The target is the type III secretion system (T3SS) SseB-like protein from Kribbella, and the sequence used may be one domain of it.

Target sequence: MSEYLVAPMEEPDWVVSAEELAAALRERWPLARVGLGAVEGSSMLLEALIPLQPAPRELGVALSGTGQAVTLEPADLEAAAEFAVWFAGTLLPGRGIHLIEPGSMRSVEIVAGVSADEVRAGLT

Starting binder, a minibinder of 87 residues: MLSLEELVERFEERFGRPLYVEEDERARRLVAYIRRPPDDPGAEPPSALVRLARLLAYILEYWYPEFDEVVVYDEDGRELYRRRLRR

Co-folded model of the target and the binder:
Amino acid sequence: MSEYLVAPMEEPDWVVSAEELAAALRERWPLARVGLGAVEGSSMLLEALIPLQPAPRELGVALSGTGQAVTLEPADLEAAAEFAVWFAGTLLPGRGIHLIEPGSMRSVEIVAGVSADEVRAGLT
Amino acid sequence: MLSLEELVERFEERFGRPLYVEEDERARRLVAYIRRPPDDPGAEPPSALVRLARLLAYILEYWYPEFDEVVVYDEDGRELYRRRLRR
């Protein structure tokens, strides 16, 4: 179990809408449990928990209060890489973001057309 | 969970640059200084250092979400990056 961060490579001129992210999450992962707005004791705009295969794998997703960073916790590297590619292509097409492992401070750029396997390899 | 001391150690190991972080409690702000490597006679290109500062700011936001702001300076006190953690 680990944690990852999805963040801009360049100074962002964008903000991810919590409502748009929630809708996209539910479309992509129908079993996701998604909460919008300030959750009691939290400054996050959105929090979600996505059950993954095989059980009991899970992907926790939190959109920061600025709408410009996403925390992935709990996560394994495979889930984090898949999320980062999906998120970039779905919510931020044409924008520069990277996937960060905050514990090791390693990062990998999410370029257009990159596969989740290529992203995972960049953090291995 | 990750202490500031541990974060500084990991940063220095990963990037080869000394890091100093302090808390400005009155401003609820983390203040970081990315220093020159001990044997580096020249300045790094500004754009690369700014990218590193931005990366550091997001990492600090992750580990210390209770603060309102992160500011990163170079060794000469020049502001490299500033990020408010709340809107």
């Amino acid at each position: 179990m680990s944690e990852y961060l999805v963040a801009p490579m360049e100074e962002p001129d964008w903000v991810v809408s919590a409502e748009e992210l929630a809708a996209a999450l539910r479309e992509r992962w129908p079993l996701a449990r998604v909460g919008l707005g300030a959750v009691e004791g939290s400054s996050m705009l959105l929090e979600a928990l996505i059950p993954l295969q095989p059980a009991p794998r899970e992907l926790g997703v939190a959109l920061s209060g600025t709408g410009q960073a996403v925390t992935l916790e709990p996560a394994d590297l495979e889930a984090a890489a898949e999320f980062a590619v999906w998120f970039a292509g779905t919510l931020l097409p044409g924008r520069g973001i990277h996937l960060i492992e905050p514990g090791s401070m390693r990062s990998v750029e999410i370029v257009a057309g990159v596969s989740a396997d290529e992203v995972r390899a960049g953090l291995t | 969970m990750l202490s500031l001391e541990e974060l500084v150690e990991r940063f220095e190991e990963r990037f080869g640059r000394p890091l100093y972080v302090e808390e400005d409690e009155r401003a609820r702000r983390l203040v970081a200084y990315i220093r020159r490597p001990p044997d580096d006679p020249g300045a790094e290109p500004p754009s690369a250092l700014v990218r590193l500062a931005r990366l550091l700011a997001y990492i600090l936001e992750y580990w210390y979400p209770e603060f309102d702001e992160v500011v990163v300076y170079d060794e000469d006190g020049r502001e490299l990056y500033r990020r408010r953690l709340r809107r």

No binding was measured for anything described here; the structures and the effects of every mutation are computed predictions.

## Candidate 1: L7V and L55M

Per the run, L7V with L55M appears to boost predicted binding, so both mutations were carried forward. Both sites lie on helices facing the target, position 7 on helix 1 and position 55 on helix 2. V7 only grazed the target's M105, where L7 had packed against it, while M55 kept the contact with I100. The binder's R10 now packed on M105 as well. Perhaps the flexible methionine suits this greasy surface, but the two changes were not separated.

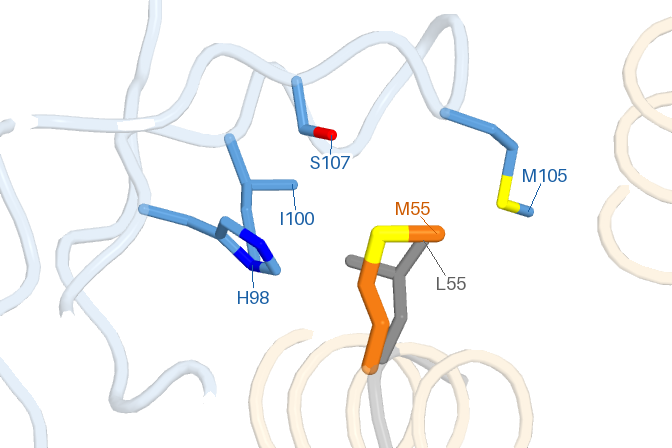
Close-up of L55M, with the old side chain in gray, the new one in orange and target residues H98, I100, M105 and S107 in blue. Only one of the repeated predictions is pictured each time, with dashes for its possible hydrogen bonds; the text goes by what most predictions agree on, which may be fewer bonds.

## Candidate 2: I59M

I59M may render the binder, relative to the incumbent, less potent at binding the target, by prediction. The incumbent kept I59. This helix 2 residue had packed on the target's I100, P102 and M105; M59 held only M105. The modelled pose also shifted, and the binder's Y58 lost its packing on P8 and A69. A likely reason is that the longer, unbranched side chain fills this spot less well than compact isoleucine.

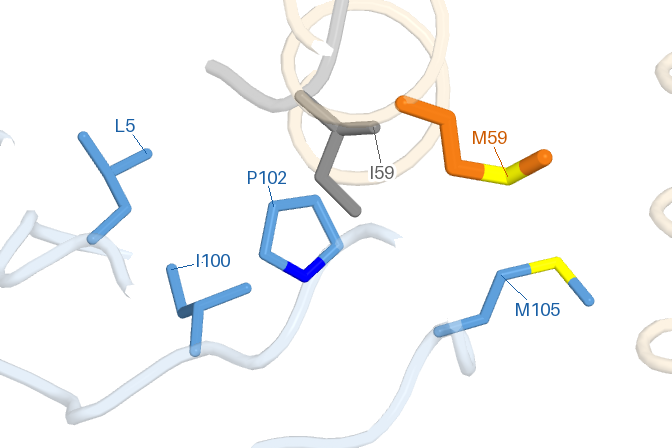
Close-up of I59M, with target residues L5, I100, P102 and M105.

## Candidate 3: R10Y

In the R10Y variant, the predicted interaction with the target was greatly weakened, and R10 stayed. On helix 1, the R10 side chain had hydrogen-bonded to the backbone of the target's G103 while packing on M105. Y10 kept the packing and lost the hydrogen bond. Since this was a single mutation, the drop belongs to it, and the missing polar contact is the probable cause.

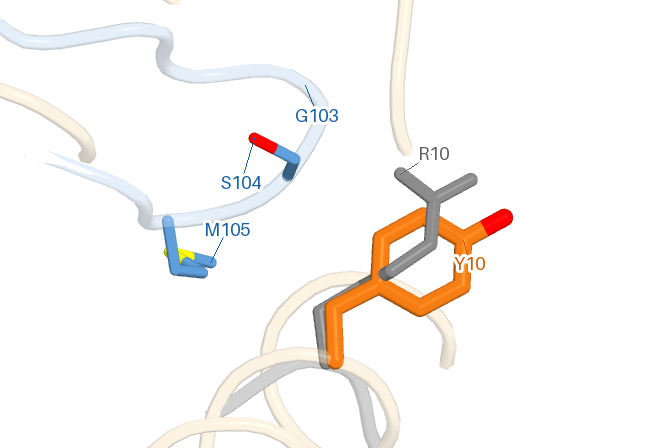
Close-up of R10Y, with target residues G103, S104 and M105.

## Candidate 4: R14Y, I59D and E61Q

In silico, the affinity of the R14Y, I59D and E61Q variant declined sharply relative to the incumbent, which was retained. In the incumbent, R14 packed on the target's M105, I59 sat against I100, P102 and M105, and E61 grazed S64. The model could not place this variant reliably, so its new contacts can't be read. Putting a charged aspartate where isoleucine met a greasy patch is a plausible contributor, though the three changes were never separated.

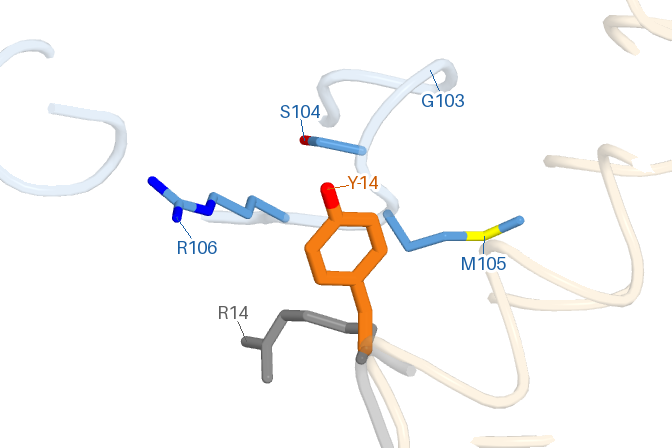
Close-up of R14Y, the variant laid onto the earlier design's pose, with target residues G103, S104, M105 and R106.

## Candidate 5: R86Q

Judged against the incumbent, the R86Q variant's predicted hold on the target is neither firmer nor looser. The incumbent stayed as it was. R86, in the loop near the binder's C-terminus, had no steady contact with the target. Q86 packed on T66, and the binder's R51 picked up packing on M9. Neither gain moved the prediction, perhaps because contacts at this edge are worth little.

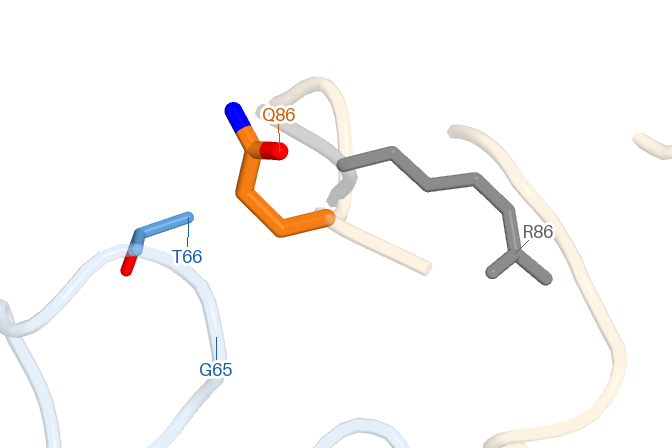
Close-up of R86Q, with target residues G65 and T66.

## Candidate 6: Y62N and Y81N

Per the run, Y62N with Y81N appears to compromise predicted binding severely, and both tyrosines were kept. Y62, on helix 2, had packed on the target's E3, T71 and P102 and hydrogen-bonded to E73; N62 packed only on L5. On strand 4, Y81 had packed on and hydrogen-bonded to E11, which N81 merely grazed. Asparagine is small and has no aromatic ring, which probably explains the lost packing. How much each site contributed is unknown.

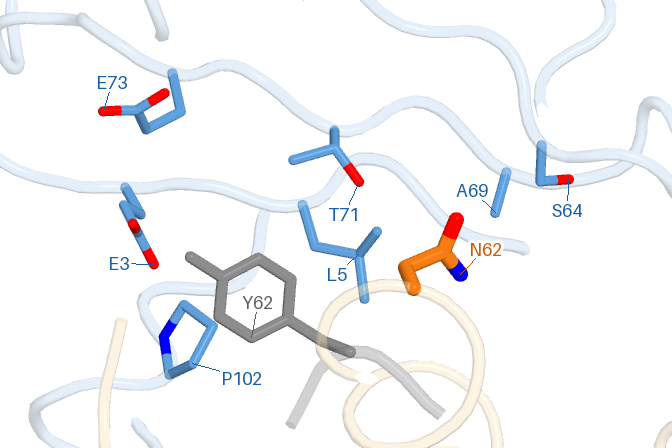
Close-up of Y62N, with target residues E3, L5, S64, A69, T71, E73 and P102.

## Candidate 7: R51N, R54K and R86E

The R51N, R54K and R86E combination may render the binder, relative to the incumbent, far less potent at binding the target, according to the prediction. None of it was carried forward. The clearest change was at position 54 on helix 2. R54 had formed a salt bridge with the target's E11, packed on E10 and E11, and hydrogen-bonded to the backbone of M9; K54 only brushed those residues. Lysine keeps the positive charge but lacks arginine's broad, flat head group, a possible reason for the poorer grip. N51 still grazed M9, and E86 made only light contact with G65 and T66.

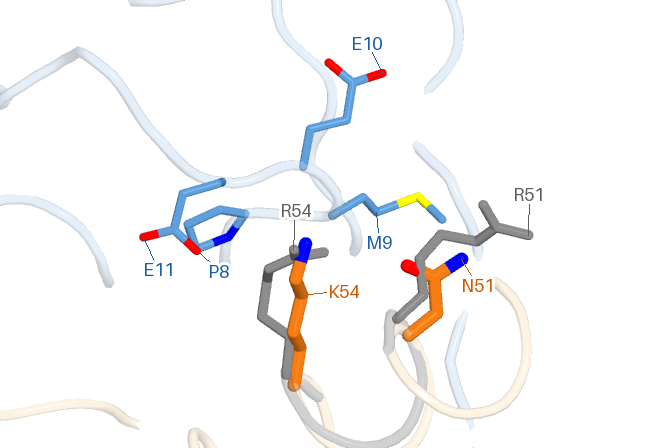
Close-up of R54K and R51N, with target residues P8, M9, E10 and E11.

## Candidate 8: I59Q and R84K

In the I59Q and R84K variant, the predicted interaction with the target was greatly weakened, so the incumbent stood. Q59 gained a hydrogen bond to the backbone of the target's P102 and still packed on P102 and M105, but it lost I100. The binder's Y58 also came away from P8 and A69. R84, on strand 4, had only grazed T66, and K84 made no steady contact. A polar side chain in a mostly greasy setting may cost more than one hydrogen bond returns.

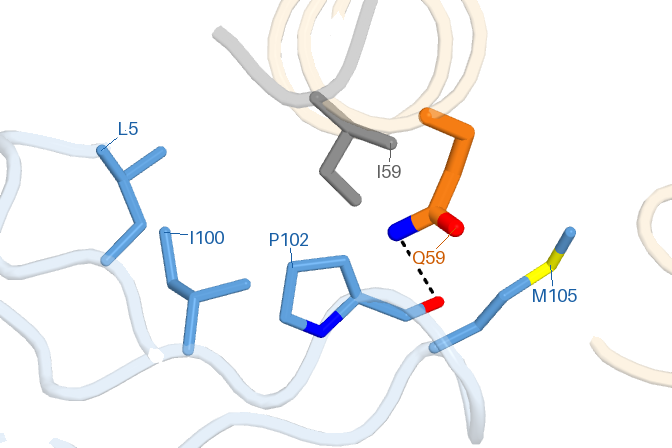
Close-up of I59Q, with target residues L5, I100, P102 and M105.

## Candidate 9: L2K, R14N and R51E

In silico, the affinity of the L2K, R14N and R51E variant declined sharply relative to the incumbent, which was kept. N14 exchanged packing on the target's M105 for a hydrogen bond to the backbone of S104. K2, in the N-terminal loop, grazed G103 just as L2 had, and E51 still brushed M9. One possible factor is charge: E51 places a negative group near the target's acidic E10 and E11. The three effects remain tangled.

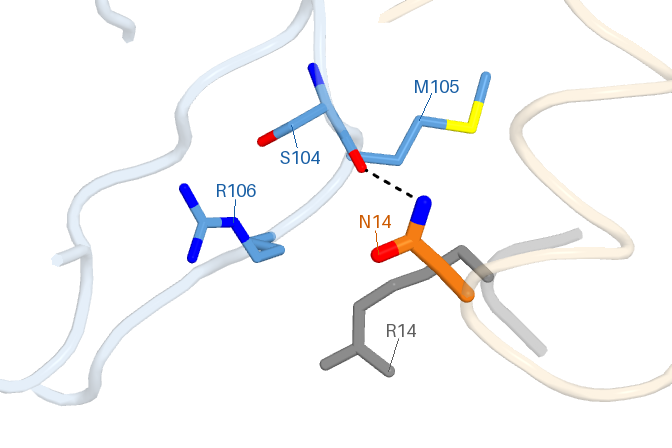
Close-up of R14N, with target residues S104, M105 and R106.

## Candidate 10: R87N

Judged against the incumbent, the R87N variant's predicted hold on the target is neither firmer nor looser. R87 remained in the incumbent. This is the binder's last residue, and it had only grazed the target's G65; N87 made no steady contact. With so little to lose, a neutral result is unsurprising.

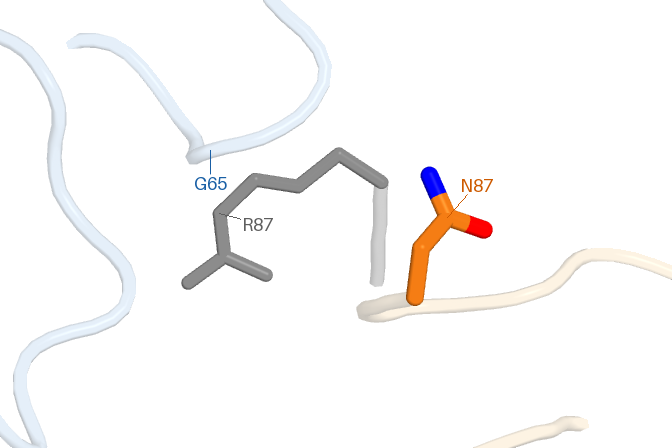
Close-up of R87N, with target residue G65.

## Candidate 11: V7Q, Y58N and Y62R

Per the run, V7Q, Y58N and Y62R together appear to compromise predicted binding severely, and the incumbent went on unchanged. Y58 had packed on the target's A7, P8 and A69, and Y62 on E3, T71 and P102, with a hydrogen bond to E73. V7 had only touched M105. No dependable placement came out of the model, so the new contacts are unknown. Losing two neighboring aromatic rings from helix 2 is a reasonable suspect.

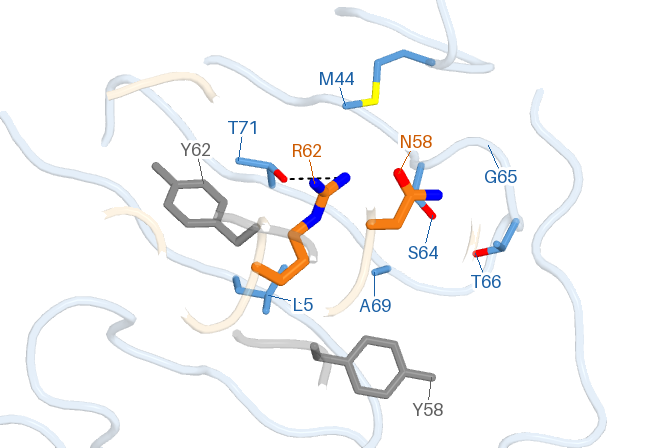
Close-up of Y62R and Y58N, with target residues L5, M44, S64, G65, T66, A69 and T71.

## Candidate 12: R54N and Y58H

The R54N and Y58H pair may render the binder, relative to the incumbent, less potent at binding the target, again by prediction. Neither mutation was kept. N54 lost the salt bridge with the target's E11 and the hydrogen bond to the backbone of M9, leaving only light touches. H58 still packed on A7 and P8 but no longer on A69. The shorter, uncharged asparagine can't replace arginine's charge pairing, which may account for part of the decline.

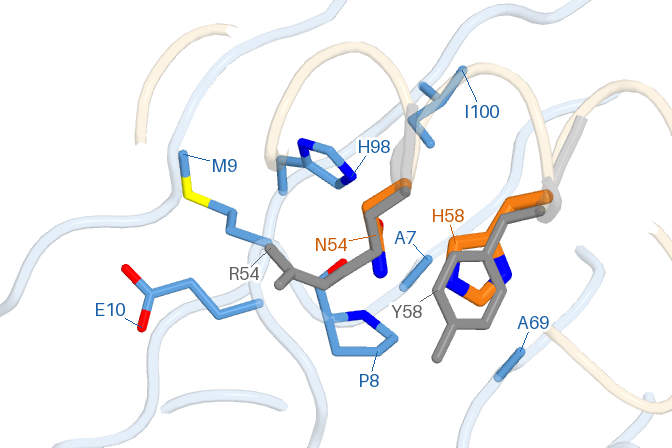
Close-up of Y58H and R54N, with target residues A7, P8, M9, E10, A69, H98 and I100.

## Candidate 13: R54Y and Y62R

In the R54Y and Y62R variant, the predicted interaction with the target was weakened, and the incumbent held its place. The new contacts looked rich: Y54 packed on the target's M9, E10 and E11 and hydrogen-bonded to E11, while R62 formed salt bridges with E3 and E73. Against that, the binder's I59 lost M105, and W63 lost its hydrogen bond to the backbone of P102. Those losses may have outweighed the gains, but the contacts alone do not settle it.

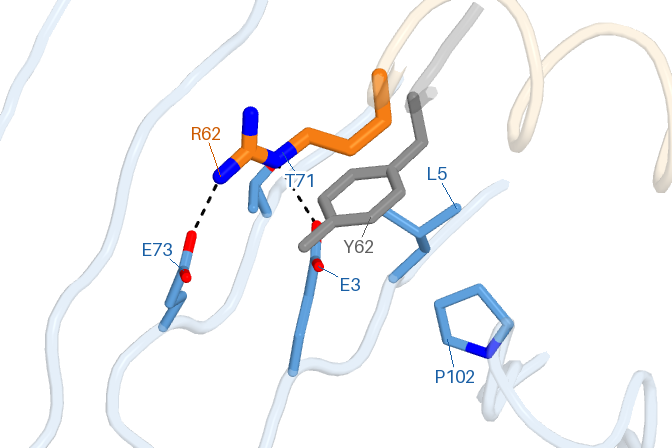
Close-up of Y62R, with target residues E3, L5, T71, E73 and P102.

## Candidate 14: R10S and R54K

In silico, the affinity of the R10S and R54K variant declined sharply relative to the incumbent, so both arginines stayed. S10 still packed on the target's M105 and hydrogen-bonded to the backbone of G103, so the contacts at that site do not explain the drop. K54 again only grazed M9, E10 and E11, without the salt bridge to E11. That loss is the more visible candidate cause, though the pair was not split.

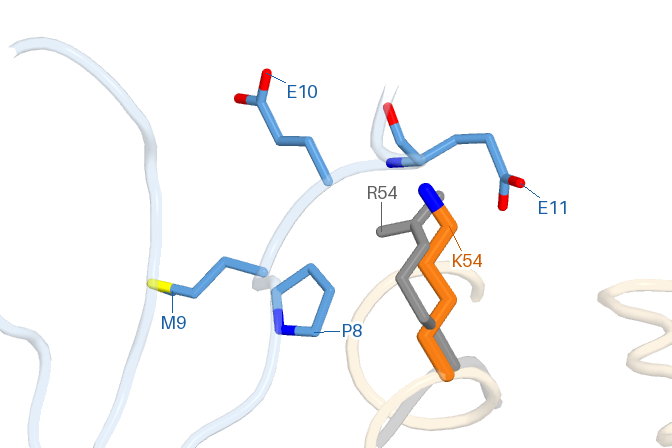
Close-up of R54K, with target residues P8, M9, E10 and E11.

## Candidate 15: A48L and E61Y

Judged against the incumbent, the A48L and E61Y variant's predicted hold on the target is much looser. It was set aside. Both positions are on helix 2; A48 had no steady contact with the target, and E61 only brushed S64. The model gave no trustworthy placement for the variant, so the contacts offer no explanation. Two bulkier side chains might have disturbed the fit.

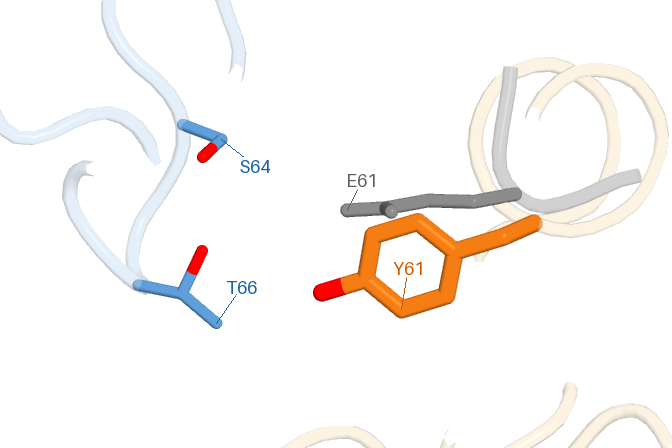
Close-up of E61Y, with target residues S64 and T66.

## Candidate 16: Y58F

Per the run, Y58F appears to boost predicted binding, and F58 joined the incumbent. The mutation removes only a hydroxyl, and F58 packed on the same target residues as before: A7, P8 and A69. The ring therefore seems to be what matters here, with the hydroxyl perhaps a burden beside nonpolar neighbors. Around it, the binder's Y62 traded its hydrogen bond to E73 for one to E3, and R54 lost its salt bridge with E11.

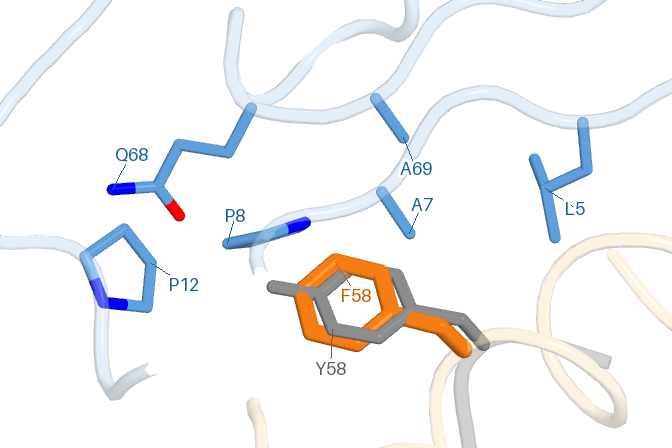
Close-up of Y58F, with target residues L5, A7, P8, P12, Q68 and A69.

## Candidate 17: P46I, W63Y and R83L

The P46I, W63Y and R83L combination may render the binder, relative to the incumbent, more potent at binding the target, as predicted. All three mutations were carried forward. On helix 2, Y63 kept W63's packing on the target's P102 and hydrogen-bonded to the backbone of G103 instead of P102. On strand 4, L83 gave up hydrogen bonds to T66 and Q68, while position 46 had no steady contact before or after. The salt bridge between R54 and E11 returned. Y63 keeps both a ring and a polar group, which may help, but credit can't be divided.

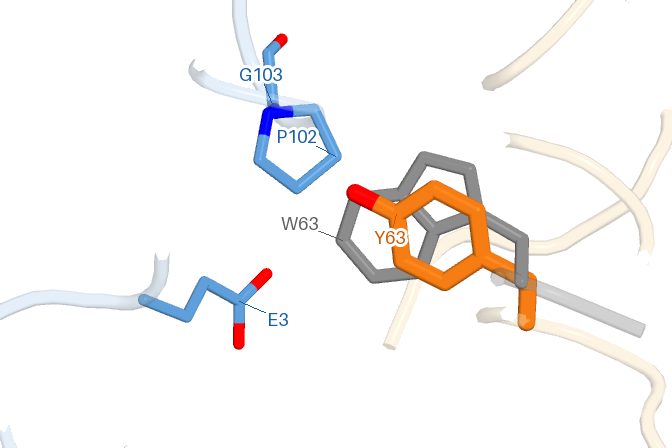
Close-up of W63Y, with target residues E3, P102 and G103.

## Candidate 18: L2I, R14S and Y63F

In the L2I, R14S and Y63F variant, the predicted interaction with the target was greatly weakened, and the incumbent was unchanged. F63 still packed on the target's P102 but lost the hydrogen bond to the backbone of G103, as expected without a hydroxyl. S14 swapped packing on M105 for a hydrogen bond to the backbone of S104, and I2 lost L2's light touch on P102 and G103. Any of these could have contributed.

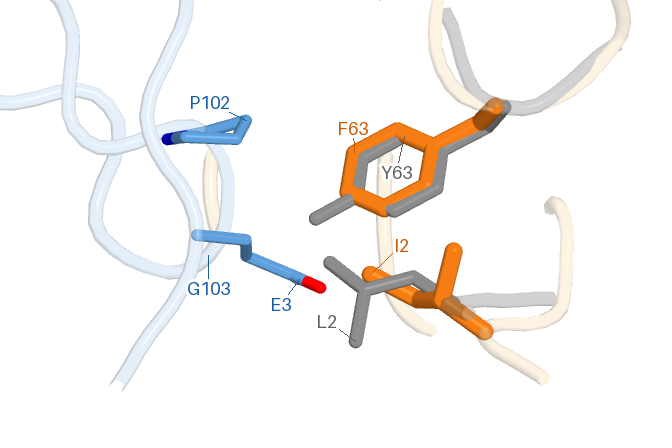
Close-up of Y63F and L2I, with target residues E3, P102 and G103.

## The final design

The overall best is the incumbent from candidate 17, carrying L7V, P46I, L55M, Y58F, W63Y and R83L. Its predicted binding is far better than the starting design's.

Final binder: MLSLEEVVERFEERFGRPLYVEEDERARRLVAYIRRPPDDPGAEPISALVRLARMLAFILEYYYPEFDEVVVYDEDGRELYRLRLRR

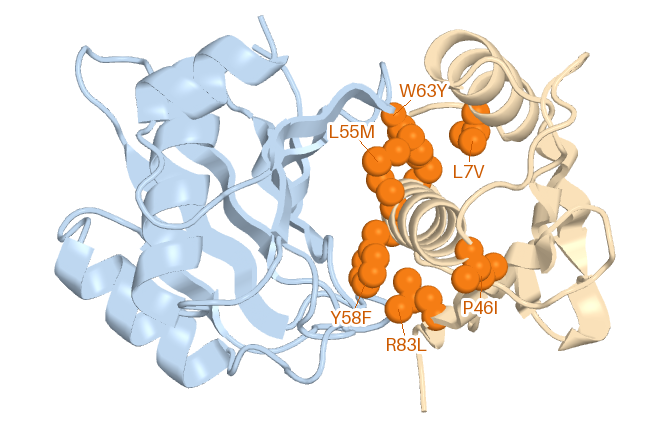
The whole final complex, with the target in pale blue, the binder in pale orange and the side chains that differ from the start as orange spheres.

## What this target wants from a binder

The predictions favor a binder whose helix 2 carries most of the interface, supported by helix 1. Position 58 favors a plain aromatic ring against the target's A7, P8 and A69; phenylalanine did better than tyrosine in a clean comparison. Position 59 favors isoleucine against I100 and M105. Methionine alone was worse there, and aspartate and glutamine appeared only in losing combinations.

Position 62 favors tyrosine, which combines packing with hydrogen bonds to the acidic E3 or E73. Position 63 seems to favor a ring with a polar group, near P102 and G103. At position 55, methionine looks suitable beside H98 and I100, though it arrived together with L7V.

Arginine is favored at position 54, facing E10 and E11: lysine, asparagine and tyrosine all came with weaker predictions, always alongside other mutations. Arginine is also favored at position 10, near G103 and M105, where tyrosine alone was costly. Position 14 points the same way, less certainly, since its replacements were never tested alone.

The things to avoid are polar or acidic side chains against the I100 and M105 patch, and the loss of arginine opposite the acidic residues. A new hydrogen bond should not be assumed to repay lost packing. The C-terminal positions 86 and 87 tolerated single changes, so they look like poor places to seek large gains.